Engineer: The target is a transcriptional regulator, or possibly one domain of it: MTSANSQSMKPATVAKKLGIYLPATPQEFQDSEISRADFAELQANPPEWLAELRRNGPHPRPVVAQKLNVSISGLARGGVEEALTTAEITALLQAPPAWLVAERSTHAAVRTEAQRVKDEAAKKDAKKARPAAE

The starting design is a 91-residue minibinder: SKLKLLYYVLIDVDFSNEELISFLLSEEGEIVSSEFSSLGEADYDIDPEKGIFQFYVEFDSEEAIKKYISKLKEKFGIDIKYYIIKVLREQ

Here is the predicted structure of the unmutated complex.
Amino acid sequence: MTSANSQSMKPATVAKKLGIYLPATPQEFQDSEISRADFAELQANPPEWLAELRRNGPHPRPVVAQKLNVSISGLARGGVEEALTTAEITALLQAPPAWLVAERSTHAAVRTEAQRVKDEAAKKDAKKARPAAE
Amino acid sequence: SKLKLLYYVLIDVDFSNEELISFLLSEEGEIVSSEFSSLGEADYDIDPEKGIFQFYVEFDSEEAIKKYISKLKEKFGIDIKYYIIKVLREQ
């Protein structure tokens, strides 16, 4: 019988949920299994290493992409293959190279179209569920 | 200025679907997507407040997207909620 015990999480999973770069965490964190209670404690009372990572980075590429408003593929096209610090992200935003401008525009268009497609799907589902009375 | 049609699949995945998320983020997941796409790498956004991973994968066509989704459904034995996104981009 498989126990439904999902109370312990791998450090990689916790790092993804916290939006932090796993290789930059303390080795003790990387060697642990983290209960859901431990996770709640980390969020409620972040130790200094966690607060530091969230503030200054280095940030994992998904978080970098989010902060720059580009896709992860867009980071790769722009040559950003590694985690970046907040200072490095700020520098990019203050003096955006051409690739960043283009990728931000594409990312915005994709997200706008995604919302439109989701809205149209919901509208079609509502119409099928309640056909016109007349 | 020349317009290029970009194709993306969007997969919204709740954090509880750890197997699917782990796969999509893994090297194995990128190998599988590259069977159907020259681009290969899944992009994603994290929304920790909503507990959602939003995966975007670029493809060459709608047909490629549908084949990829069929592969995922077969592998995980579940229905995959997805959307096809088409965007014109100036080059």

How does it sit?

Analyst: Its sheet lies against a target helix, with binder Tyr8, Ile85 and Val87 covering the stretch from target Ala109 to Val117. Binder strand 2 meets target Ser71 and Ile72, while helix 1 reaches target Lys16. Every structure and binding effect here is a computed prediction, not a measurement.

Engineer: Any binding penalty from Lys86 to Tyr?

Analyst: None predicted, and no bonus either. Both side chains on strand 4 only graze target Glu113, so the position seems peripheral. The starting design remains the parent.

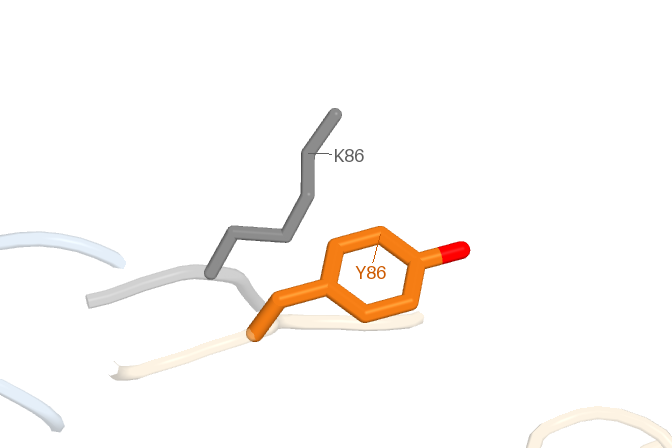
Lys86 to Tyr, old side chain gray and new orange, with no target residue (blue in other close-ups) near enough to draw. Throughout, dashed lines are the polar contacts of just the one model drawn; only those that persist from model to model count as bonds in the text.

Engineer: With Tyr8 to Trp, is binding tightened or loosened?

Analyst: Greatly loosened, by the look of the prediction. Tyr8 on strand 1 rests on target Val110, whereas the Trp variant has no reliable pose. The larger ring may not fit.

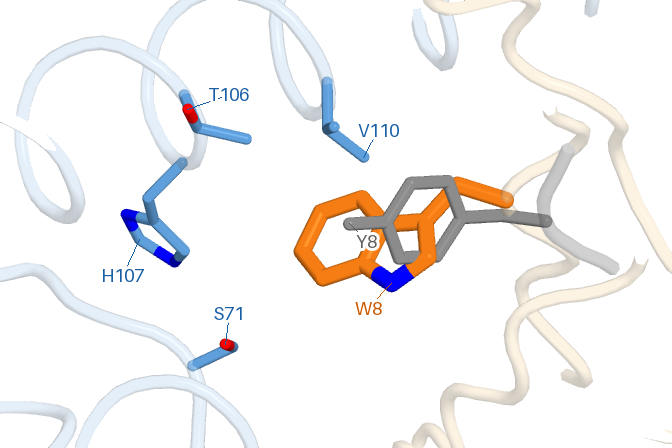
Tyr8 to Trp, laid onto the parent's pose, near target Ser71, His107 and Val110.

Engineer: Would Glu41 to Tyr with Arg89 to Glu make a stronger or weaker binder?

Analyst: Weaker, as modelled. Loop residue 41 trades its salt bridge to target Arg61 and packing on Ile72 for a backbone hydrogen bond with Ser73. On strand 4, residue 89 still touches target Thr106 but loses its hydrogen bond there. Either edit could be responsible.

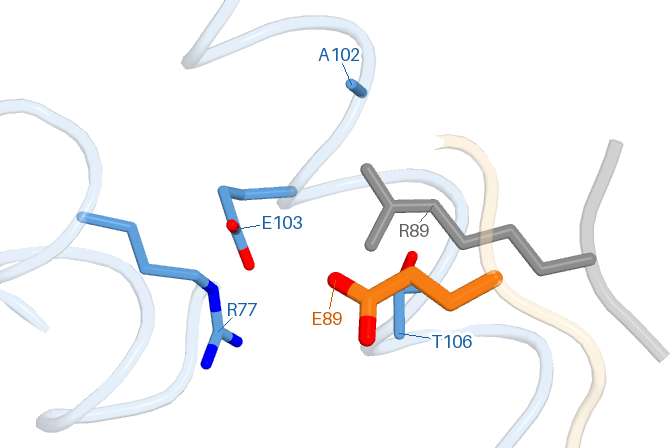
Arg89 to Glu, with target Arg77, Glu103 and Thr106.

Engineer: How would Glu41 to Ser with Asp43 to Phe change the interaction?

Analyst: It likely wouldn't change its strength. The bridge to target Arg61 goes, as do the hydrogen bonds from strand 2's Asp43 to the backbone of target Ile72 and Ser73. Phe43 leans on target His107 and Arg111 instead, perhaps compensating. The parent stays.

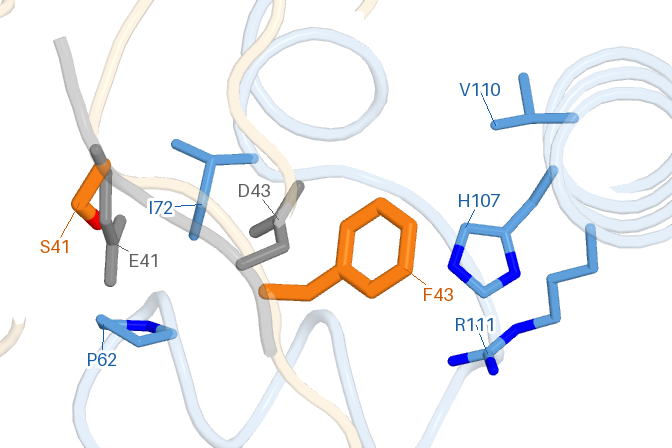
Asp43 to Phe and Glu41 to Ser, old binder laid onto the new pose, with target Ile72, His107 and Arg111.

Engineer: Is Leu10 to Glu with Ile85 to Phe tolerated?

Analyst: No, predicted affinity falls sharply, and no dependable pose emerges. Leu10 on strand 1 lay against target Lys118, and Ile85 on strand 4 against Glu113, Ala114 and Val117. Charge or bulk could spoil that packing, but the edits can't be separated.

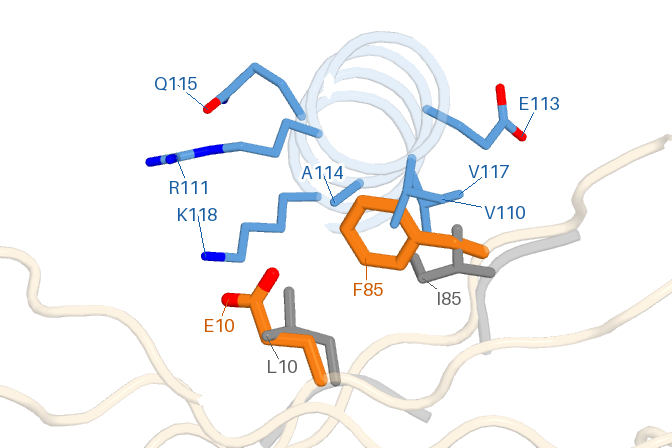
Ile85 to Phe and Leu10 to Glu, laid onto the parent's pose, with target Ala114, Val117 and Lys118.

Engineer: Does Ser22 to Asp carry a binding penalty?

Analyst: None; it's a predicted bonus. Ser22 on helix 1 had no lasting contact, while Asp22 forms salt bridges with target Lys17 and Arg36. A carboxylate plausibly suits that positive patch. This becomes the parent.

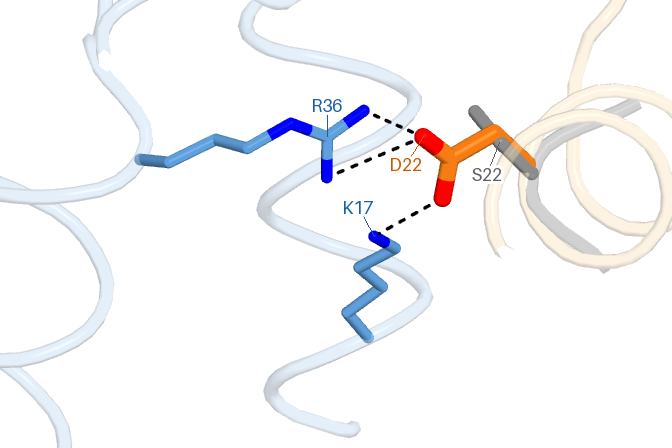
Ser22 to Asp, old binder laid onto the new pose, with target Lys17 and Arg36.

Engineer: Do Glu18 to Leu and Arg89 to Leu together tighten or loosen binding?

Analyst: They loosen it, in the prediction. Leu18 on helix 1 settles against target Arg36, which Glu18 only brushed. Leu89 keeps touching target Thr106 but cannot make the salt bridge to Glu103 that Arg89 has in this parent. Either lost charge might matter.

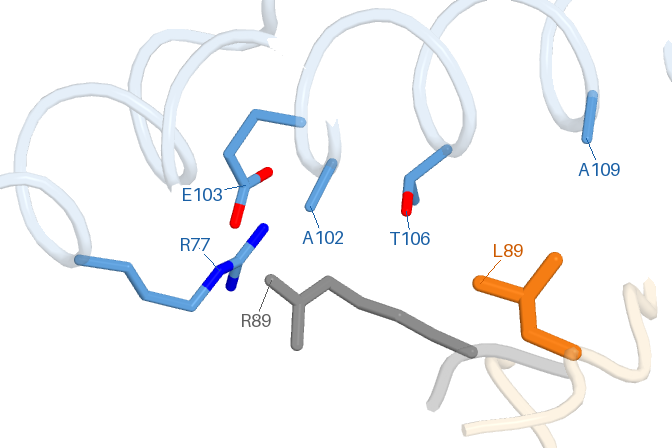
Arg89 to Leu, with target Arg77, Glu103 and Thr106.

Engineer: Stronger or weaker with Leu25 to Phe and Arg89 to Leu?

Analyst: Neither; predicted binding is comparable, so the parent stays. On helix 1, Phe25 still touches target Lys16 but loses Leu25's backbone hydrogen bond to it and contact with Lys17. The Glu103 bridge goes again. The pose shifts, and binder Phe15 picks up target Lys17, possibly offsetting the losses.

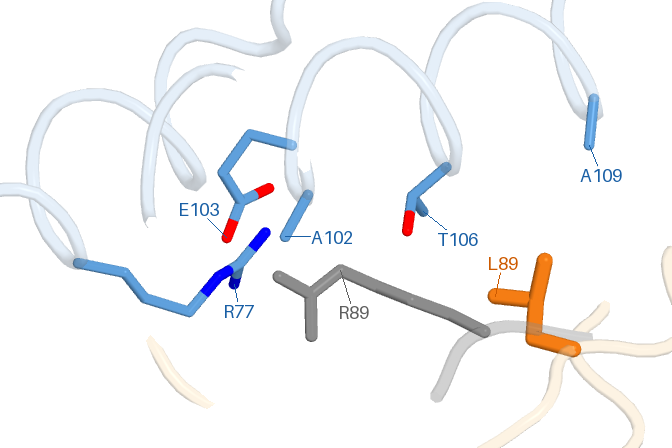
Arg89 to Leu, beside target Glu103, Thr106 and Ala109.

Engineer: What would Ile85 to Lys do to the interaction?

Analyst: It is predicted to weaken it severely, leaving no trustworthy pose. Ile85 covers target Ala114 and Val117, a nonpolar surface that probably accommodates a charge poorly, even with Glu113 nearby.

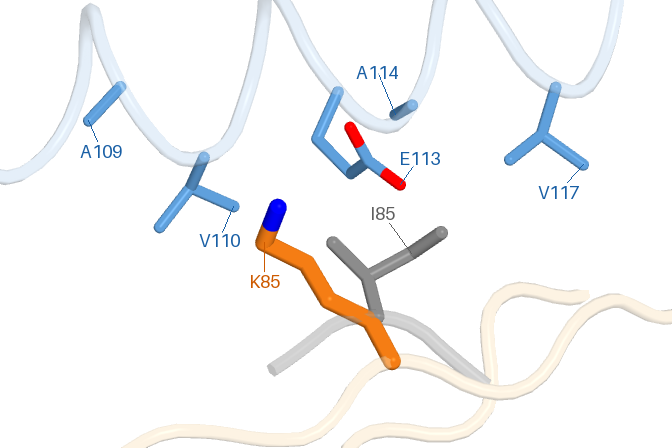
Ile85 to Lys, with target Glu113, Ala114 and Val117.

Engineer: Is Leu25 to Met tolerated?

Analyst: Yes, with predicted affinity unchanged. Met keeps the packing and backbone hydrogen bond with target Lys16, losing the Lys17 contact. Another hydrophobic chain seems to serve, but the parent keeps Leu.

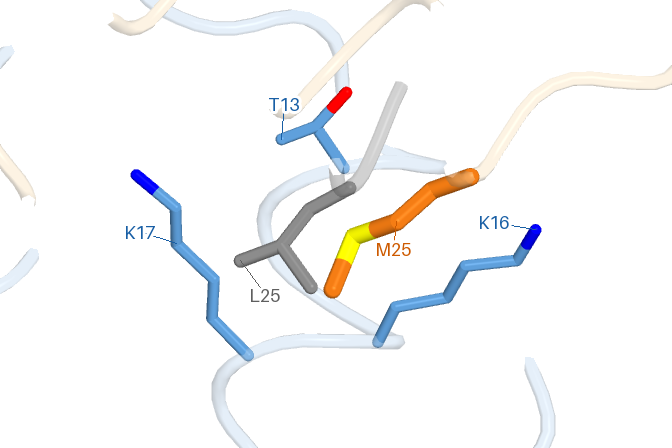
Leu25 to Met, with target Thr13, Lys16 and Lys17.

Engineer: Any penalty from Leu39 to Gln?

Analyst: None predicted, nor any gain. Either side chain rests on target Ser73, so this loop position apparently needn't be hydrophobic. The parent stands.

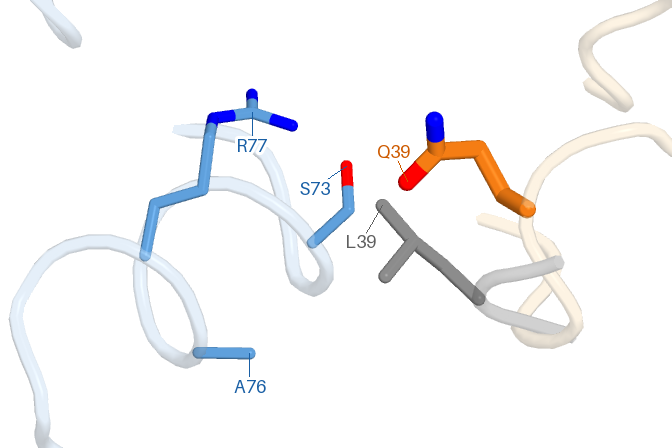
Leu39 to Gln, with target Ser73, Ala76 and Arg77.

Engineer: Is binding tighter or looser with Glu58 to Tyr?

Analyst: Looser, as computed. Glu58 on strand 3 hydrogen-bonds to target Ser73 and pairs with Arg77, while Tyr merely skims Ser71 and Ser73. The site appears to favor an acid, though the Arg77 bridge alone vanished harmlessly last round.

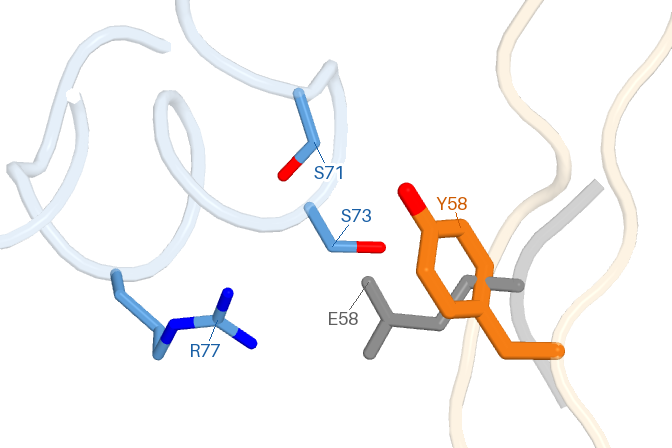
Glu58 to Tyr, with target Ser71, Ser73 and Arg77.

Engineer: Would you call Ile84 to Trp with Arg89 to Asp stronger or weaker?

Analyst: Weaker, by prediction. On strand 4, Ile84 grazed target Val117, and Trp finds no stable partner. Asp89 hydrogen-bonds to target Thr106 but gives up the Glu103 bridge, putting acid near acid. Neither edit is isolated.

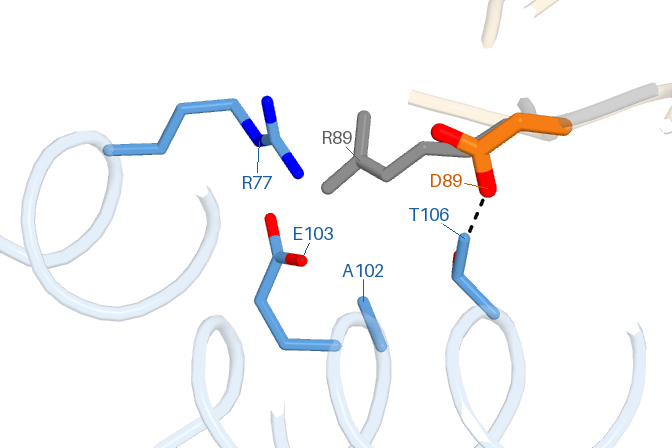
Arg89 to Asp, with target Arg77, Glu103 and Thr106.

Engineer: How would Tyr8 to Arg with Leu39 to Trp affect the interaction?

Analyst: It would weaken it greatly, as modelled. Arg8 still touches target Val110 but lacks the hydrogen bond to Ser71 that Tyr8 makes in this parent, and Trp39 leaves target Ser73. The pose moves, and binder Asp22 loses target Lys17. Given the earlier Trp8 result, I suspect position 8, though Trp39 may contribute.

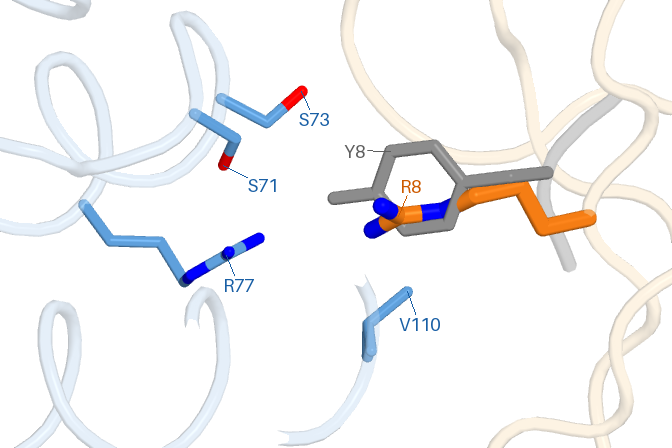
Tyr8 to Arg, with target Ser71, Arg77 and Val110.

Engineer: Is Arg89 to Phe tolerated without loss of affinity?

Analyst: No, predicted affinity drops. Phe keeps the target Thr106 contact and removes a like charge near Arg77, but forfeits the Glu103 bridge. That suggests the bridge helps, although Leu89 paired with Phe25 managed without it.

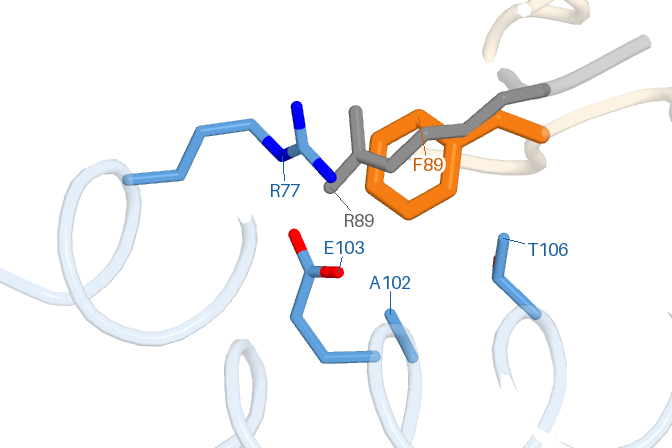
Arg89 to Phe, with target Arg77, Glu103 and Thr106.

Engineer: Any binding cost from Ala42 to Tyr with Tyr56 to Glu?

Analyst: None; predicted binding improves, and the pair joins the parent. In the loop, Ala42 brushed target Ile72, and Tyr42 only skims that and Pro62. On strand 3, residue 56 gives up packing and a hydrogen bond with target Arg111, grazing Ser71 and Val110 instead. These contacts don't explain the gain, and neither edit can be credited alone.

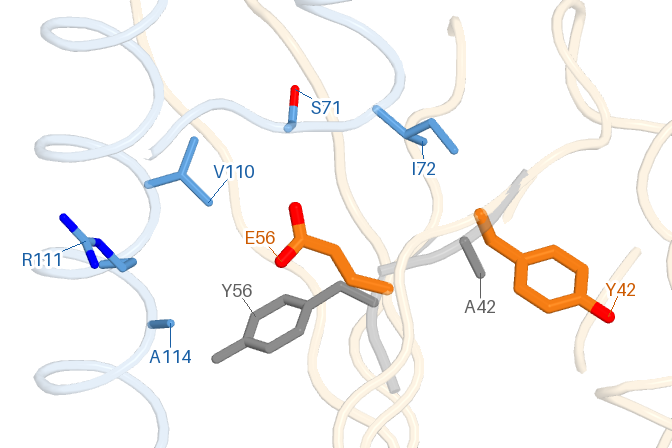
Tyr56 to Glu and Ala42 to Tyr, with target Ser71, Ile72, Val110 and Arg111.

Engineer: With Ile46 to Phe, is binding tightened or loosened?

Analyst: Tightened, by the look of the model. Ile46 on strand 2 had no consistent contact, whereas Phe reaches target Lys17, probably lying along the nonpolar part of its side chain. This edit is kept.

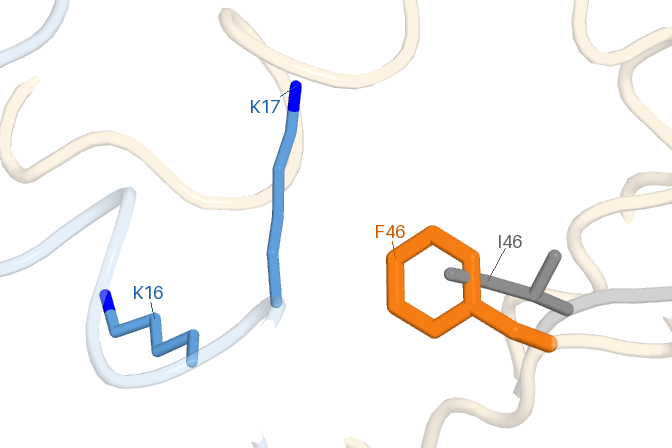
Ile46 to Phe, with target Lys16 and Lys17.

Engineer: Which design comes out best overall?

Analyst: The one carrying Ser22 to Asp, Ala42 to Tyr, Tyr56 to Glu and Ile46 to Phe: SKLKLLYYVLIDVDFSNEELIDFLLSEEGEIVSSEFSSLGEYDYDFDPEKGIFQFEVEFDSEEAIKKYISKLKEKFGIDIKYYIIKVLREQ

It is predicted to bind far better than the start, with a confidently modelled interface. In this complex, Tyr42 also hydrogen-bonds to target Lys16.

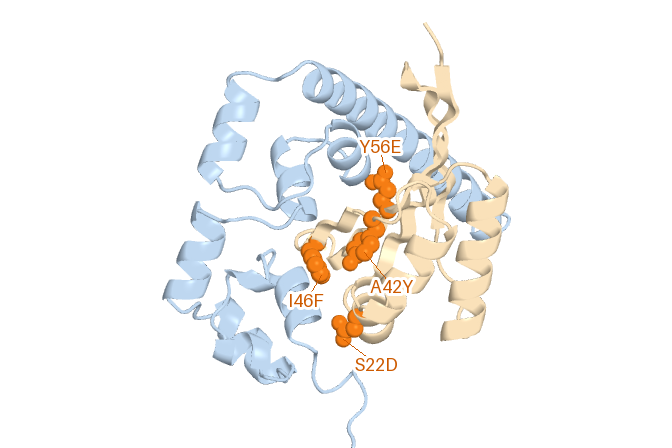
The final complex, target pale blue and binder pale orange, with side chains changed from the start as orange spheres.

Engineer: So what does this target want from a binder?

Analyst: The predictions favor Tyr8 and Ile85, alongside Leu10, against the target helix from Val110 to Lys118. Every variant with added bulk or charge at 8 or 85 fared far worse. Around target Lys16, Lys17 and Arg36, they favor an acid at binder position 22, an aromatic ring at 46 and a hydrophobic chain at 25.

They also favor Glu58 facing target Ser73 and Arg77, and Arg89 facing Glu103, so avoid aromatic replacements there. Tyr42 and Glu56 are supported only as a pair. Tyr86 and Gln39 look harmless, but bring no predicted gain.